# Redesigning a minibinder against a Piscirickettsia protease family protein

The binder covers a surface of strands and loops on an ATP-dependent zinc protease family protein from Piscirickettsia. This surface is rich in arginine, with exposed backbone groups and a few nonpolar side chains among the charges. The binder, 67 residues long, meets it with two helices and a C-terminal tail.

Target sequence: MKQRTTKNVIITSLLIMLPLLNSANSIIGAVEHTKIPFIDESIRTRIDSGAKIGAISGFDLDIFNKSGKDYISFTFESPKGHIRHRFTLPIARYIHIKERRTQGSEQNKLAKRPVIVLPVCVGHTVKKVELSILDRRNFMYPILLGRDAIIKFNRLIDPAQRFITKPTCQESELTQ

Starting binder sequence: QKLNLTRSEARALLRLVQAARRQNREADDRARAAGRSPSSAEGGSPFSNDELLAIEDRLSPYGLDEQ

In silico complex, binder last:
Amino acid sequence: MKQRTTKNVIITSLLIMLPLLNSANSIIGAVEHTKIPFIDESIRTRIDSGAKIGAISGFDLDIFNKSGKDYISFTFESPKGHIRHRFTLPIARYIHIKERRTQGSEQNKLAKRPVIVLPVCVGHTVKKVELSILDRRNFMYPILLGRDAIIKFNRLIDPAQRFITKPTCQESELTQ
Amino acid sequence: QKLNLTRSEARALLRLVQAARRQNREADDRARAAGRSPSSAEGGSPFSNDELLAIEDRLSPYGLDEQ
Repeated sequence: MKQRTTKNVIITSLLIMLPLLNSANSIIGAVEHTKIPFIDESIRTRIDSGAKIGAISGFDLDIFNKSGKDYISFTFESPKGHIRHRFTLPIARYIHIKERRTQGSEQNKLAKRPVIVLPVCVGHTVKKVELSILDRRNFMYPILLGRDAIIKFNRLIDPAQRFITKPTCQESELTQ
Repeated sequence: QKLNLTRSEARALLRLVQAARRQNREADDRARAAGRSPSSAEGGSPFSNDELLAIEDRLSPYGLDEQ
């Protein structure tokens, strides 16, 4: 009686599947909670694919030049109103907005709005994103993330969902 | 989950909630200007900001943020 010996090569595909499990967390809703530096409170944030550049709430704006660079200082108040932080950041660029006609003139007056760069935590990820600044204390969402920011997070938007992530980033990740 | 409101009713409630938050902010600002803690503020709305934010969360599905 003759016995045959065969070599079995077992290729385990489970290691290939590990990256696919991580992709299950790629979805964000129409609104989410985020965090920013120096504010120990989650911030309601609109995911605004209709705008190129997002916004952050700020008041008491002060623009100044230091060593040939423009800076802006502004105050952010946390949603519950217990925390205020005074940000001072370089102005990354200006964006132009079209002002409404007032007297039927064909001329449109452009206004310049400063844009800053701020670390923002969505889920477990921090990205530096561009934000314009305006006083949003009277609105539901202190932060809007526009298309440029959404692309950086590489997330898919499900407009039927809301608040499906929690901002778990450490403060040290936000302040680098 | 939405409240059982029409869109018009939800907008009216949102305006009231936001006015109440403005009243609380103004009371806090008066306390700060007087050198006191916001926790000692007087003349705010009858609702805390925590309560008002919770109502705004229930209104979020109506898509009412116009700014």

Helix 1 of the binder runs from the target loop around Asn138 to Gly81 and Arg84. Helix 2 passes target Lys80, Arg44 and Arg162, and the tail lies by target Phe139 and Met140.

Every structure and every effect on binding described here comes from computation, not experiment. Each step applies one or two swaps to the reference, the best design so far, and is judged against it. Swaps always refer to the binder.

Step 1. The swap p.Arg32Lys alters a helix 1 arginine that hydrogen-bonds to the backbone of target Gly81 and lies against target Arg84, despite their like charges. The variant is less likely to bind, by the model, and is set aside. It cannot be placed reliably on the target, so its contacts are unknown. Since lysine keeps the charge, the result suggests that arginine's reach or its flat guanidinium group matters.

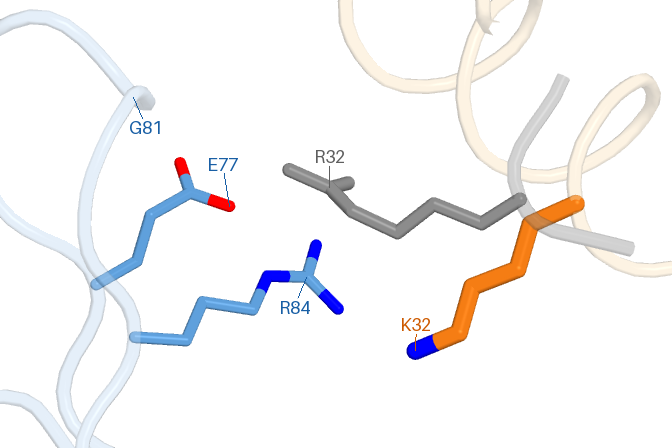
The swap p.Arg32Lys is shown near target Glu77, Gly81 and Arg84, with the old side chain gray, the new one orange and target residues blue. Each close-up shows one of several predicted models, with close polar atoms joined by dashes; the text counts only contacts that most of the models share.

Step 2. In the tail, p.Asp65Trp replaces an aspartate that forms a salt bridge with target Arg136 and touches Met140 and Tyr141. The swap is computed to be neutral, and the reference stands. Tryptophan rests against target Arg46 and Tyr141, while binder Glu56 loses contact with target Met140. The new packing may roughly repay what is lost.

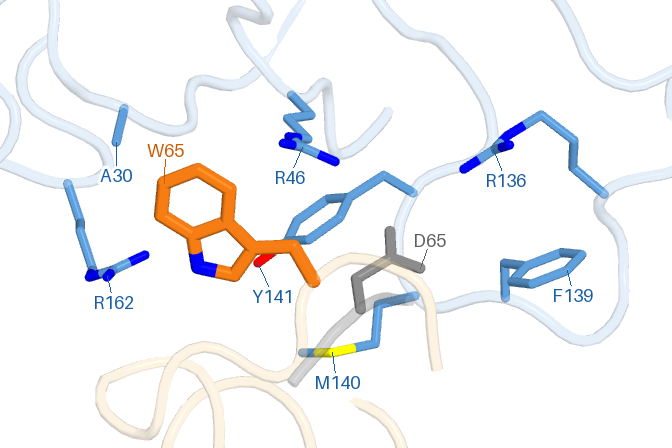
The site of p.Asp65Trp is drawn with target residues including Arg46, Arg136, Met140 and Tyr141.

Step 3. On helix 2, p.Asp57Leu replaces an aspartate that forms a salt bridge with target Arg44. By the model, this variant is far less likely to bind, and Asp57 stays. No dependable arrangement of the complex emerges. A plausible cause is that leucine leaves the target arginine facing a nonpolar group that cannot balance its charge.

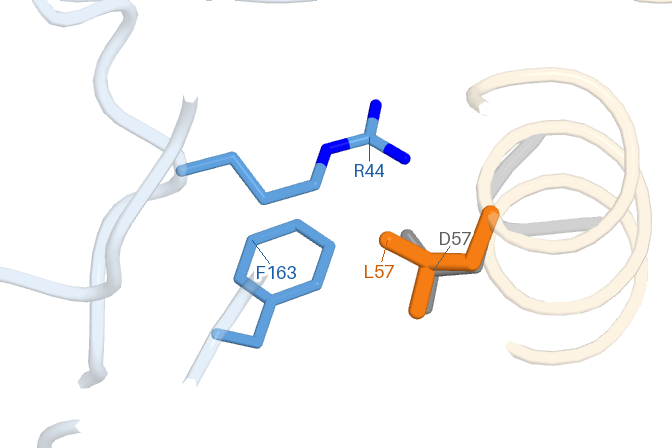
The p.Asp57Leu variant is laid onto the earlier design's pose, beside target Arg44 and Phe163.

Step 4. Two swaps come together, p.Arg25Gln on helix 1 and p.Ser60Asp on helix 2. Arg25 lies along target Arg137 and hydrogen-bonds to its backbone and to Asn138, while Ser60 hydrogen-bonds to target Arg162. The pair is computed to be unfavorable and is dropped. The variant's position on the target is uncertain. Loss of the Arg25 hydrogen bonds could be responsible, but the effects of the two swaps cannot be separated.

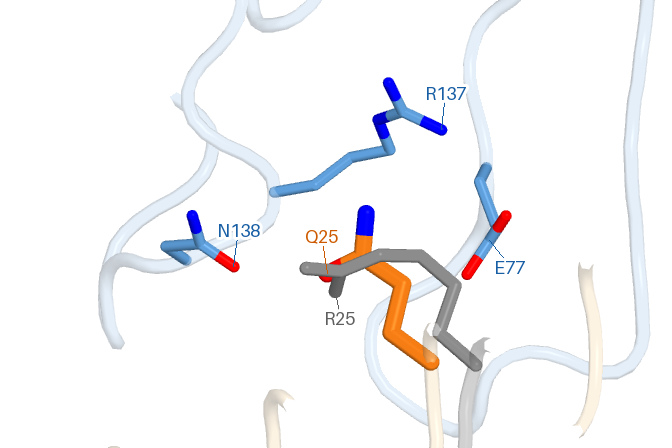
The swap p.Arg25Gln appears with target Glu77, Arg137 and Asn138.

Step 5. The swap p.Glu56Met replaces a helix 2 glutamate that pairs with target Arg44 and touches Met140. The resulting design is more likely to bind, by the model, and becomes the reference. Methionine gives up the salt bridge but stays against Met140. Binder Leu53 and Asp57 now pack against target Arg44, although Leu53 loses its backbone hydrogen bond there, and binder Arg21 no longer sits close to that like charge. A nonpolar neighbor probably suits Met140 better than a carboxylate does, and the rearrangement around Arg44 may also help.

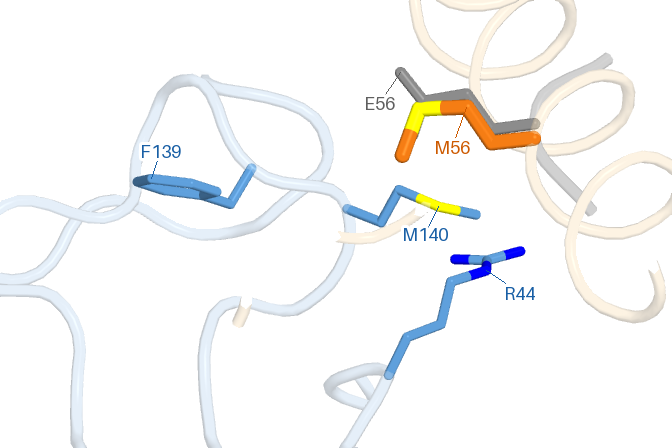
Target Arg44, Phe139 and Met140 are drawn around p.Glu56Met.

Step 6. With p.Arg32Tyr, an aromatic ring replaces the arginine that reaches target Gly81 and Arg84. The swap is computed to be unfavorable, so the reference is unchanged. Tyrosine finds no lasting partner, and binder Gln67 loses a backbone hydrogen bond to target Arg136. Although tyrosine is flat and can donate a hydrogen bond, its geometry apparently does not fit this site.

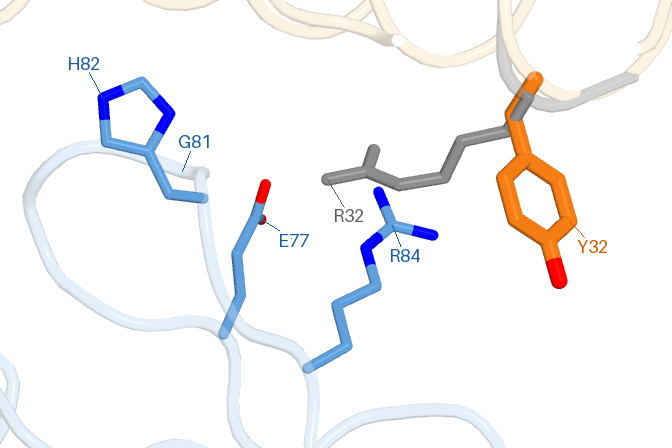
The swap p.Arg32Tyr is shown beside target Glu77, Gly81, His82 and Arg84.

Step 7. This step combines p.Asp28Met on helix 1 with p.Ser39Glu in the loop between the helices. Asp28 sits near the like charge of target Glu77, and Ser39 has no consistent contact. Together the swaps are computed to be favorable, and both enter the reference. Met28 lies against target Gly81, while Glu39 and binder Pro38 meet target His82. Binder Arg25 gains a salt bridge to Glu77, though binder Asp29 now also nears that acid, and hydrogen bonds to target Tyr141 and Arg136 are lost. Removing the charge at position 28 and covering more of the target loop may explain the gain, but this step alone cannot apportion it.

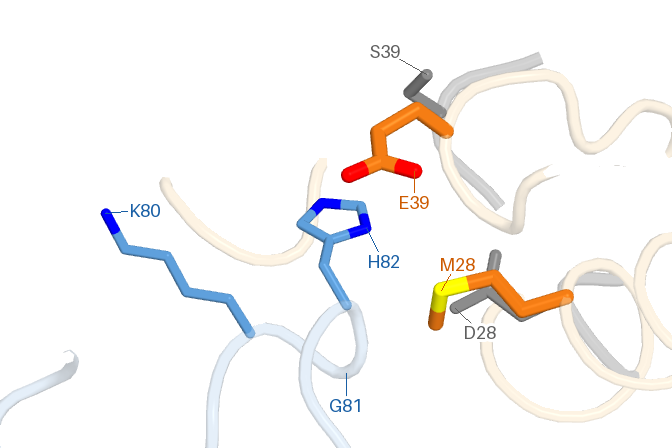
The swaps p.Asp28Met and p.Ser39Glu appear with target Lys80, Gly81 and His82.

Step 8. In the tail, p.Glu66Ile replaces a glutamate that pairs with target Arg136, touches Phe139 and hydrogen-bonds to the Met140 backbone. The variant is about as likely to bind, by the model, and is not adopted. Isoleucine makes no persistent contact, while binder Asp65 settles against target Tyr141. The tail may be adaptable enough to trade one contact for another.

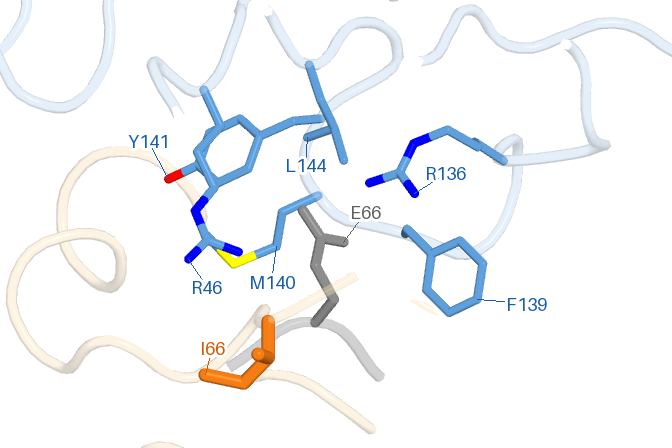
The site of p.Glu66Ile is drawn with target residues including Arg136, Phe139, Met140 and Tyr141.

Step 9. The swap p.Arg32Ala trims the side chain that meets target Gly81 and Arg84 to a methyl group. By the model, the trimmed design is less likely to bind, and the reference holds. Alanine does not engage the target, and binder Pro38 loses its contact with target His82. Alanine favors helices, but it is presumably too short to replace the arginine's interactions.

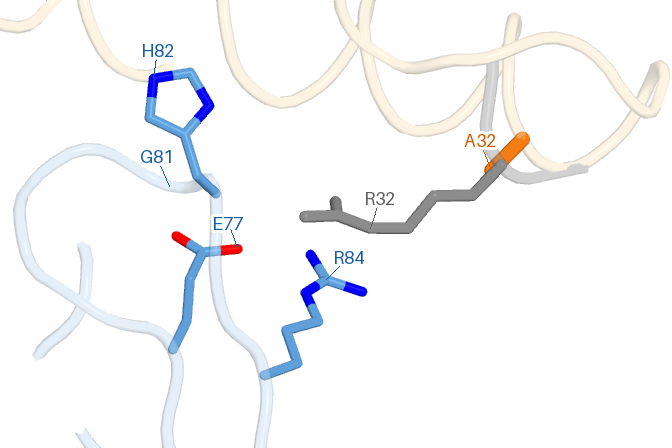
Target Glu77, Gly81, His82 and Arg84 are drawn around p.Arg32Ala.

Step 10. At the same position, p.Arg32Leu puts a branched hydrocarbon in place of the hydrogen-bond donor to target Gly81. This swap is computed to be strongly unfavorable and is discarded. Leucine has no stable contact, and both Pro38 and Glu39 of the binder come away from target His82. That wider loss may explain the size of the penalty.

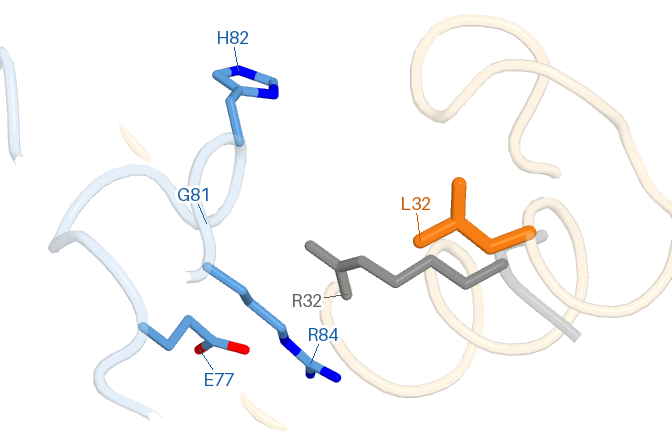
The swap p.Arg32Leu appears with target Glu77, Gly81, His82 and Arg84.

Step 11. On helix 1, p.Asp29Glu lengthens an acid that forms a salt bridge with target Arg84 and sits near Glu77. The change is computed to be neutral, and Asp29 remains. Glutamate keeps both the attraction and the repulsion, which suggests that the site accommodates an extra methylene without profiting from it.

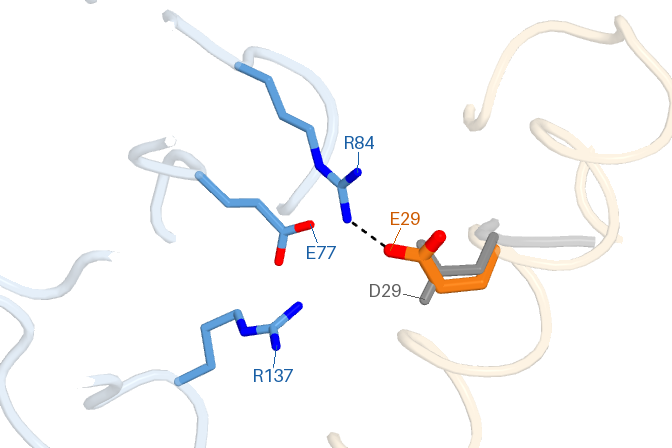
The swap p.Asp29Glu is shown beside target Glu77, Arg84 and Arg137.

Step 12. Here p.Glu39Lys reverses a loop charge next to target His82, and p.Asp57Glu lengthens the acid that pairs with target Arg44 and touches Phe163. The double variant is less likely to bind, by the model, and neither swap is kept. Lys39 still meets His82. Glu57 keeps the salt bridge and adds a hydrogen bond to target His33 but leaves Phe163, and binder Glu66 loses its salt bridge to target Arg136. Either a poorer fit at position 57 or added positive charge near a basic surface could be the cause.

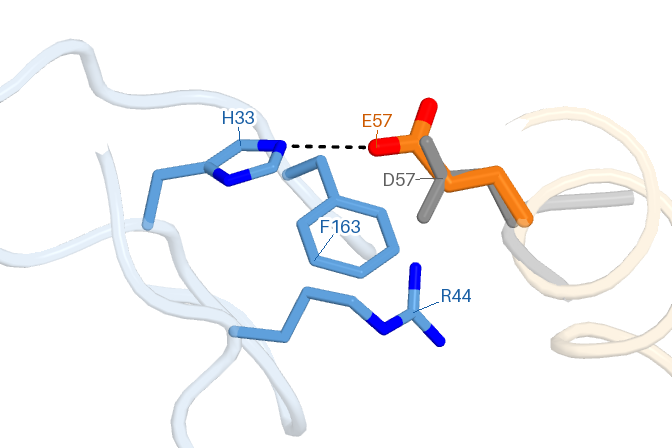
Target His33, Arg44 and Phe163 are drawn around p.Asp57Glu.

Step 13. The swap p.Leu53Phe enlarges a helix 2 residue nestled against target Arg44, Pro79 and Lys80. It is computed to be unfavorable, so leucine stays. The ring touches Arg44 and Pro79 but not Lys80. Two salt bridges, from binder Arg25 to target Glu77 and from binder Glu66 to target Arg136, disappear, although hydrogen bonds form to target Arg137 and Tyr141. Such scattered changes suggest that the bulkier side chain shifts how the binder sits.

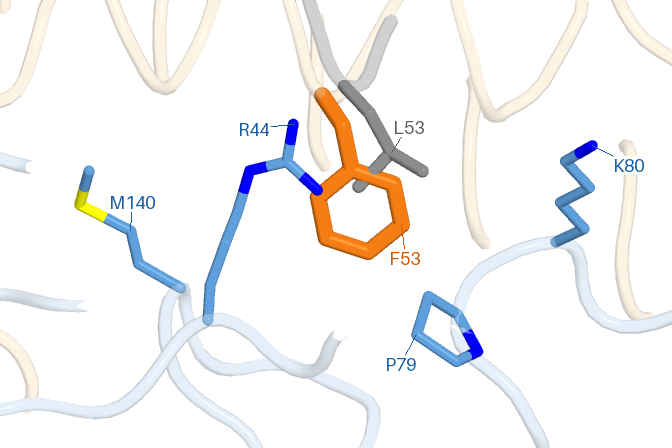
The swap p.Leu53Phe appears with target Arg44, Pro79, Lys80 and Met140.

Step 14. The swaps p.Met28His and p.Pro38Gln replace residues resting on target Gly81 and His82, respectively. By the model, the variant is less likely to bind, and the reference stands. His28 only grazes Gly81. Gln38 lies against His82 and hydrogen-bonds to it and to the Gly81 backbone, while binder Glu39 loses contact with His82. The new bonds may fail to repay the loss of methionine's packing or proline's rigidity, though neither swap is tested alone.

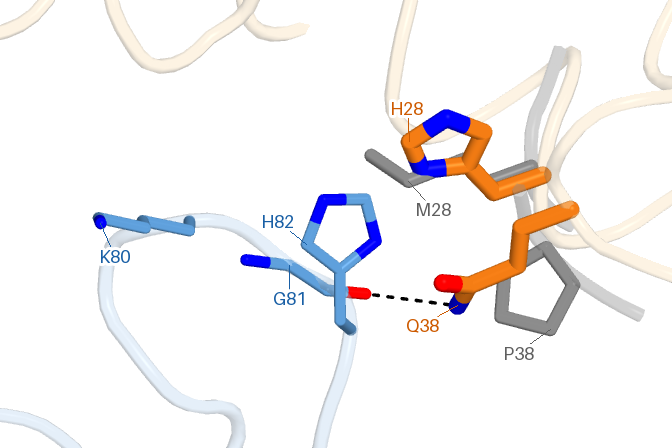
The swaps p.Pro38Gln and p.Met28His are shown beside target Lys80, Gly81 and His82.

Step 15. With p.Arg32Thr, a small polar residue replaces the arginine contacting target Gly81 and Arg84. The swap is computed to be unfavorable and is not carried forward. Threonine makes no sustained contact, probably because its hydroxyl cannot span the gap. Taken with lysine, tyrosine, alanine and leucine, it suggests that this site depends on arginine's particular combination of length, shape and hydrogen bonding.

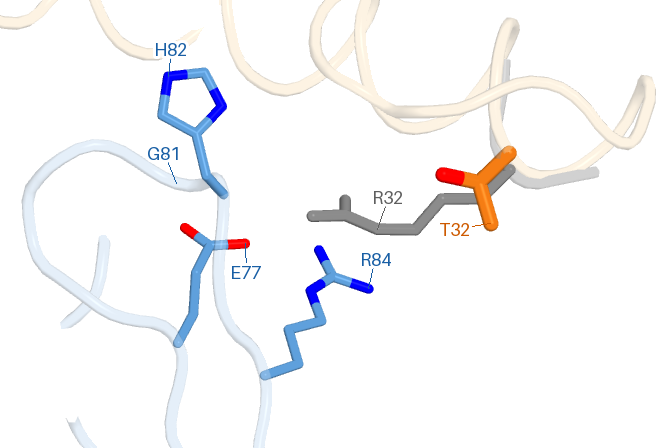
Target Glu77, Gly81, His82 and Arg84 are drawn around p.Arg32Thr.

Step 16. Near the end of helix 2, p.Pro61Ala replaces a proline that rests against target Arg162. This design is more likely to bind, by the model, and takes over as the reference. Alanine keeps the Arg162 contact. Binder Ser60 now packs against target Tyr141 and binder Arg21 gains a hydrogen bond to the target Arg137 backbone, while binder Leu53 loses its packing against target Arg44. Proline lacks the amide hydrogen that a regular helix needs, so alanine may act by letting the backbone settle.

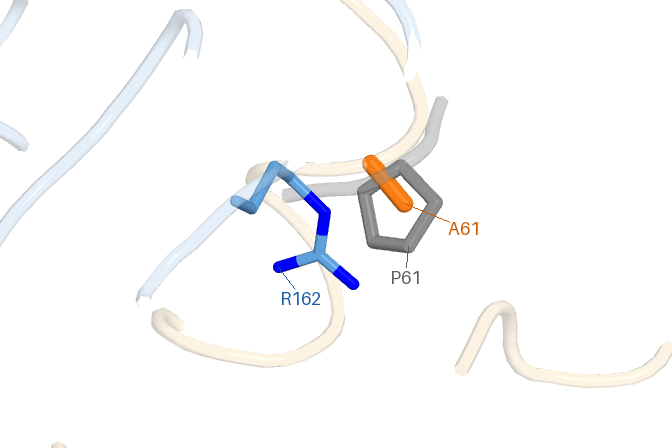
The swap p.Pro61Ala appears with target Arg162.

Step 17. The swap p.Glu39Ser restores the original loop residue where glutamate touches target His82. It is computed to be neutral, and the reference keeps Glu39. Serine only brushes His82, which binder Met28 now reaches. Glutamate therefore seems dispensable in this design, hinting that Met28 supplies most of the gain in step 7.

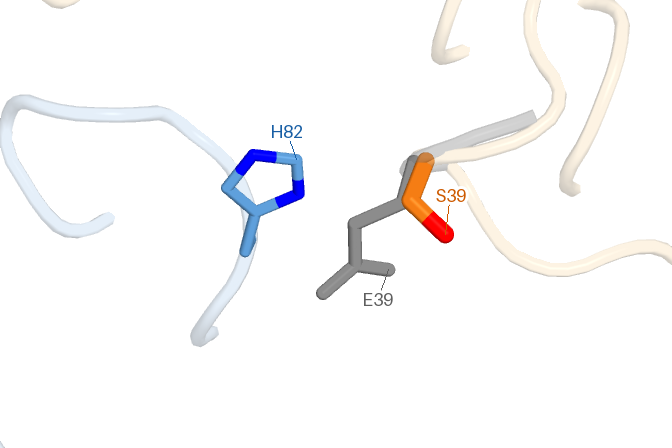
The swap p.Glu39Ser is shown beside target His82.

The best design is the reference from step 16, carrying p.Asp28Met, p.Ser39Glu, p.Glu56Met and p.Pro61Ala. By the model, it is far more likely to bind than the starting design, and its interface is predicted with confidence.

Final binder sequence: QKLNLTRSEARALLRLVQAARRQNREAMDRARAAGRSPESAEGGSPFSNDELLAIMDRLSAYGLDEQ

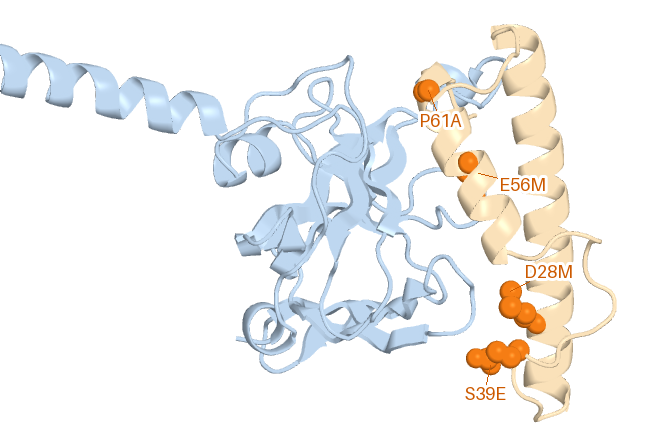
The whole final complex is shown with the target pale blue, the binder pale orange and the side chains that differ from the start as orange spheres.

On helix 1, the predictions favor arginine at position 32, which in the final complex hydrogen-bonds to the target Gly81 backbone, lies against Arg84 and pairs with Glu77. They also favor methionine at 28, over target Gly81, and accept either acid at 29, opposite target Arg84. Binder Gln18, Arg21 and Arg25 hydrogen-bond to the backbone of target residues 137 to 139, although none is tested alone.

On helix 2, the predictions favor leucine at 53 against target Pro79 and Lys80, methionine at 56 against Met140, aspartate at 57 opposite Arg44, and alanine rather than proline at 61 beside Arg162. Binder positions 39, 65 and 66 each tolerate a quite different side chain.

The choices to avoid, by the model, are leucine at 32 or 57 above all, followed by the other tested replacements of Arg32 and phenylalanine at 53. Although this surface is basic, the predictions do not favor acids everywhere. They favor an acid where it pairs with a target arginine, as at 57, but a nonpolar side chain where the position also lies against a nonpolar target residue, as at 56.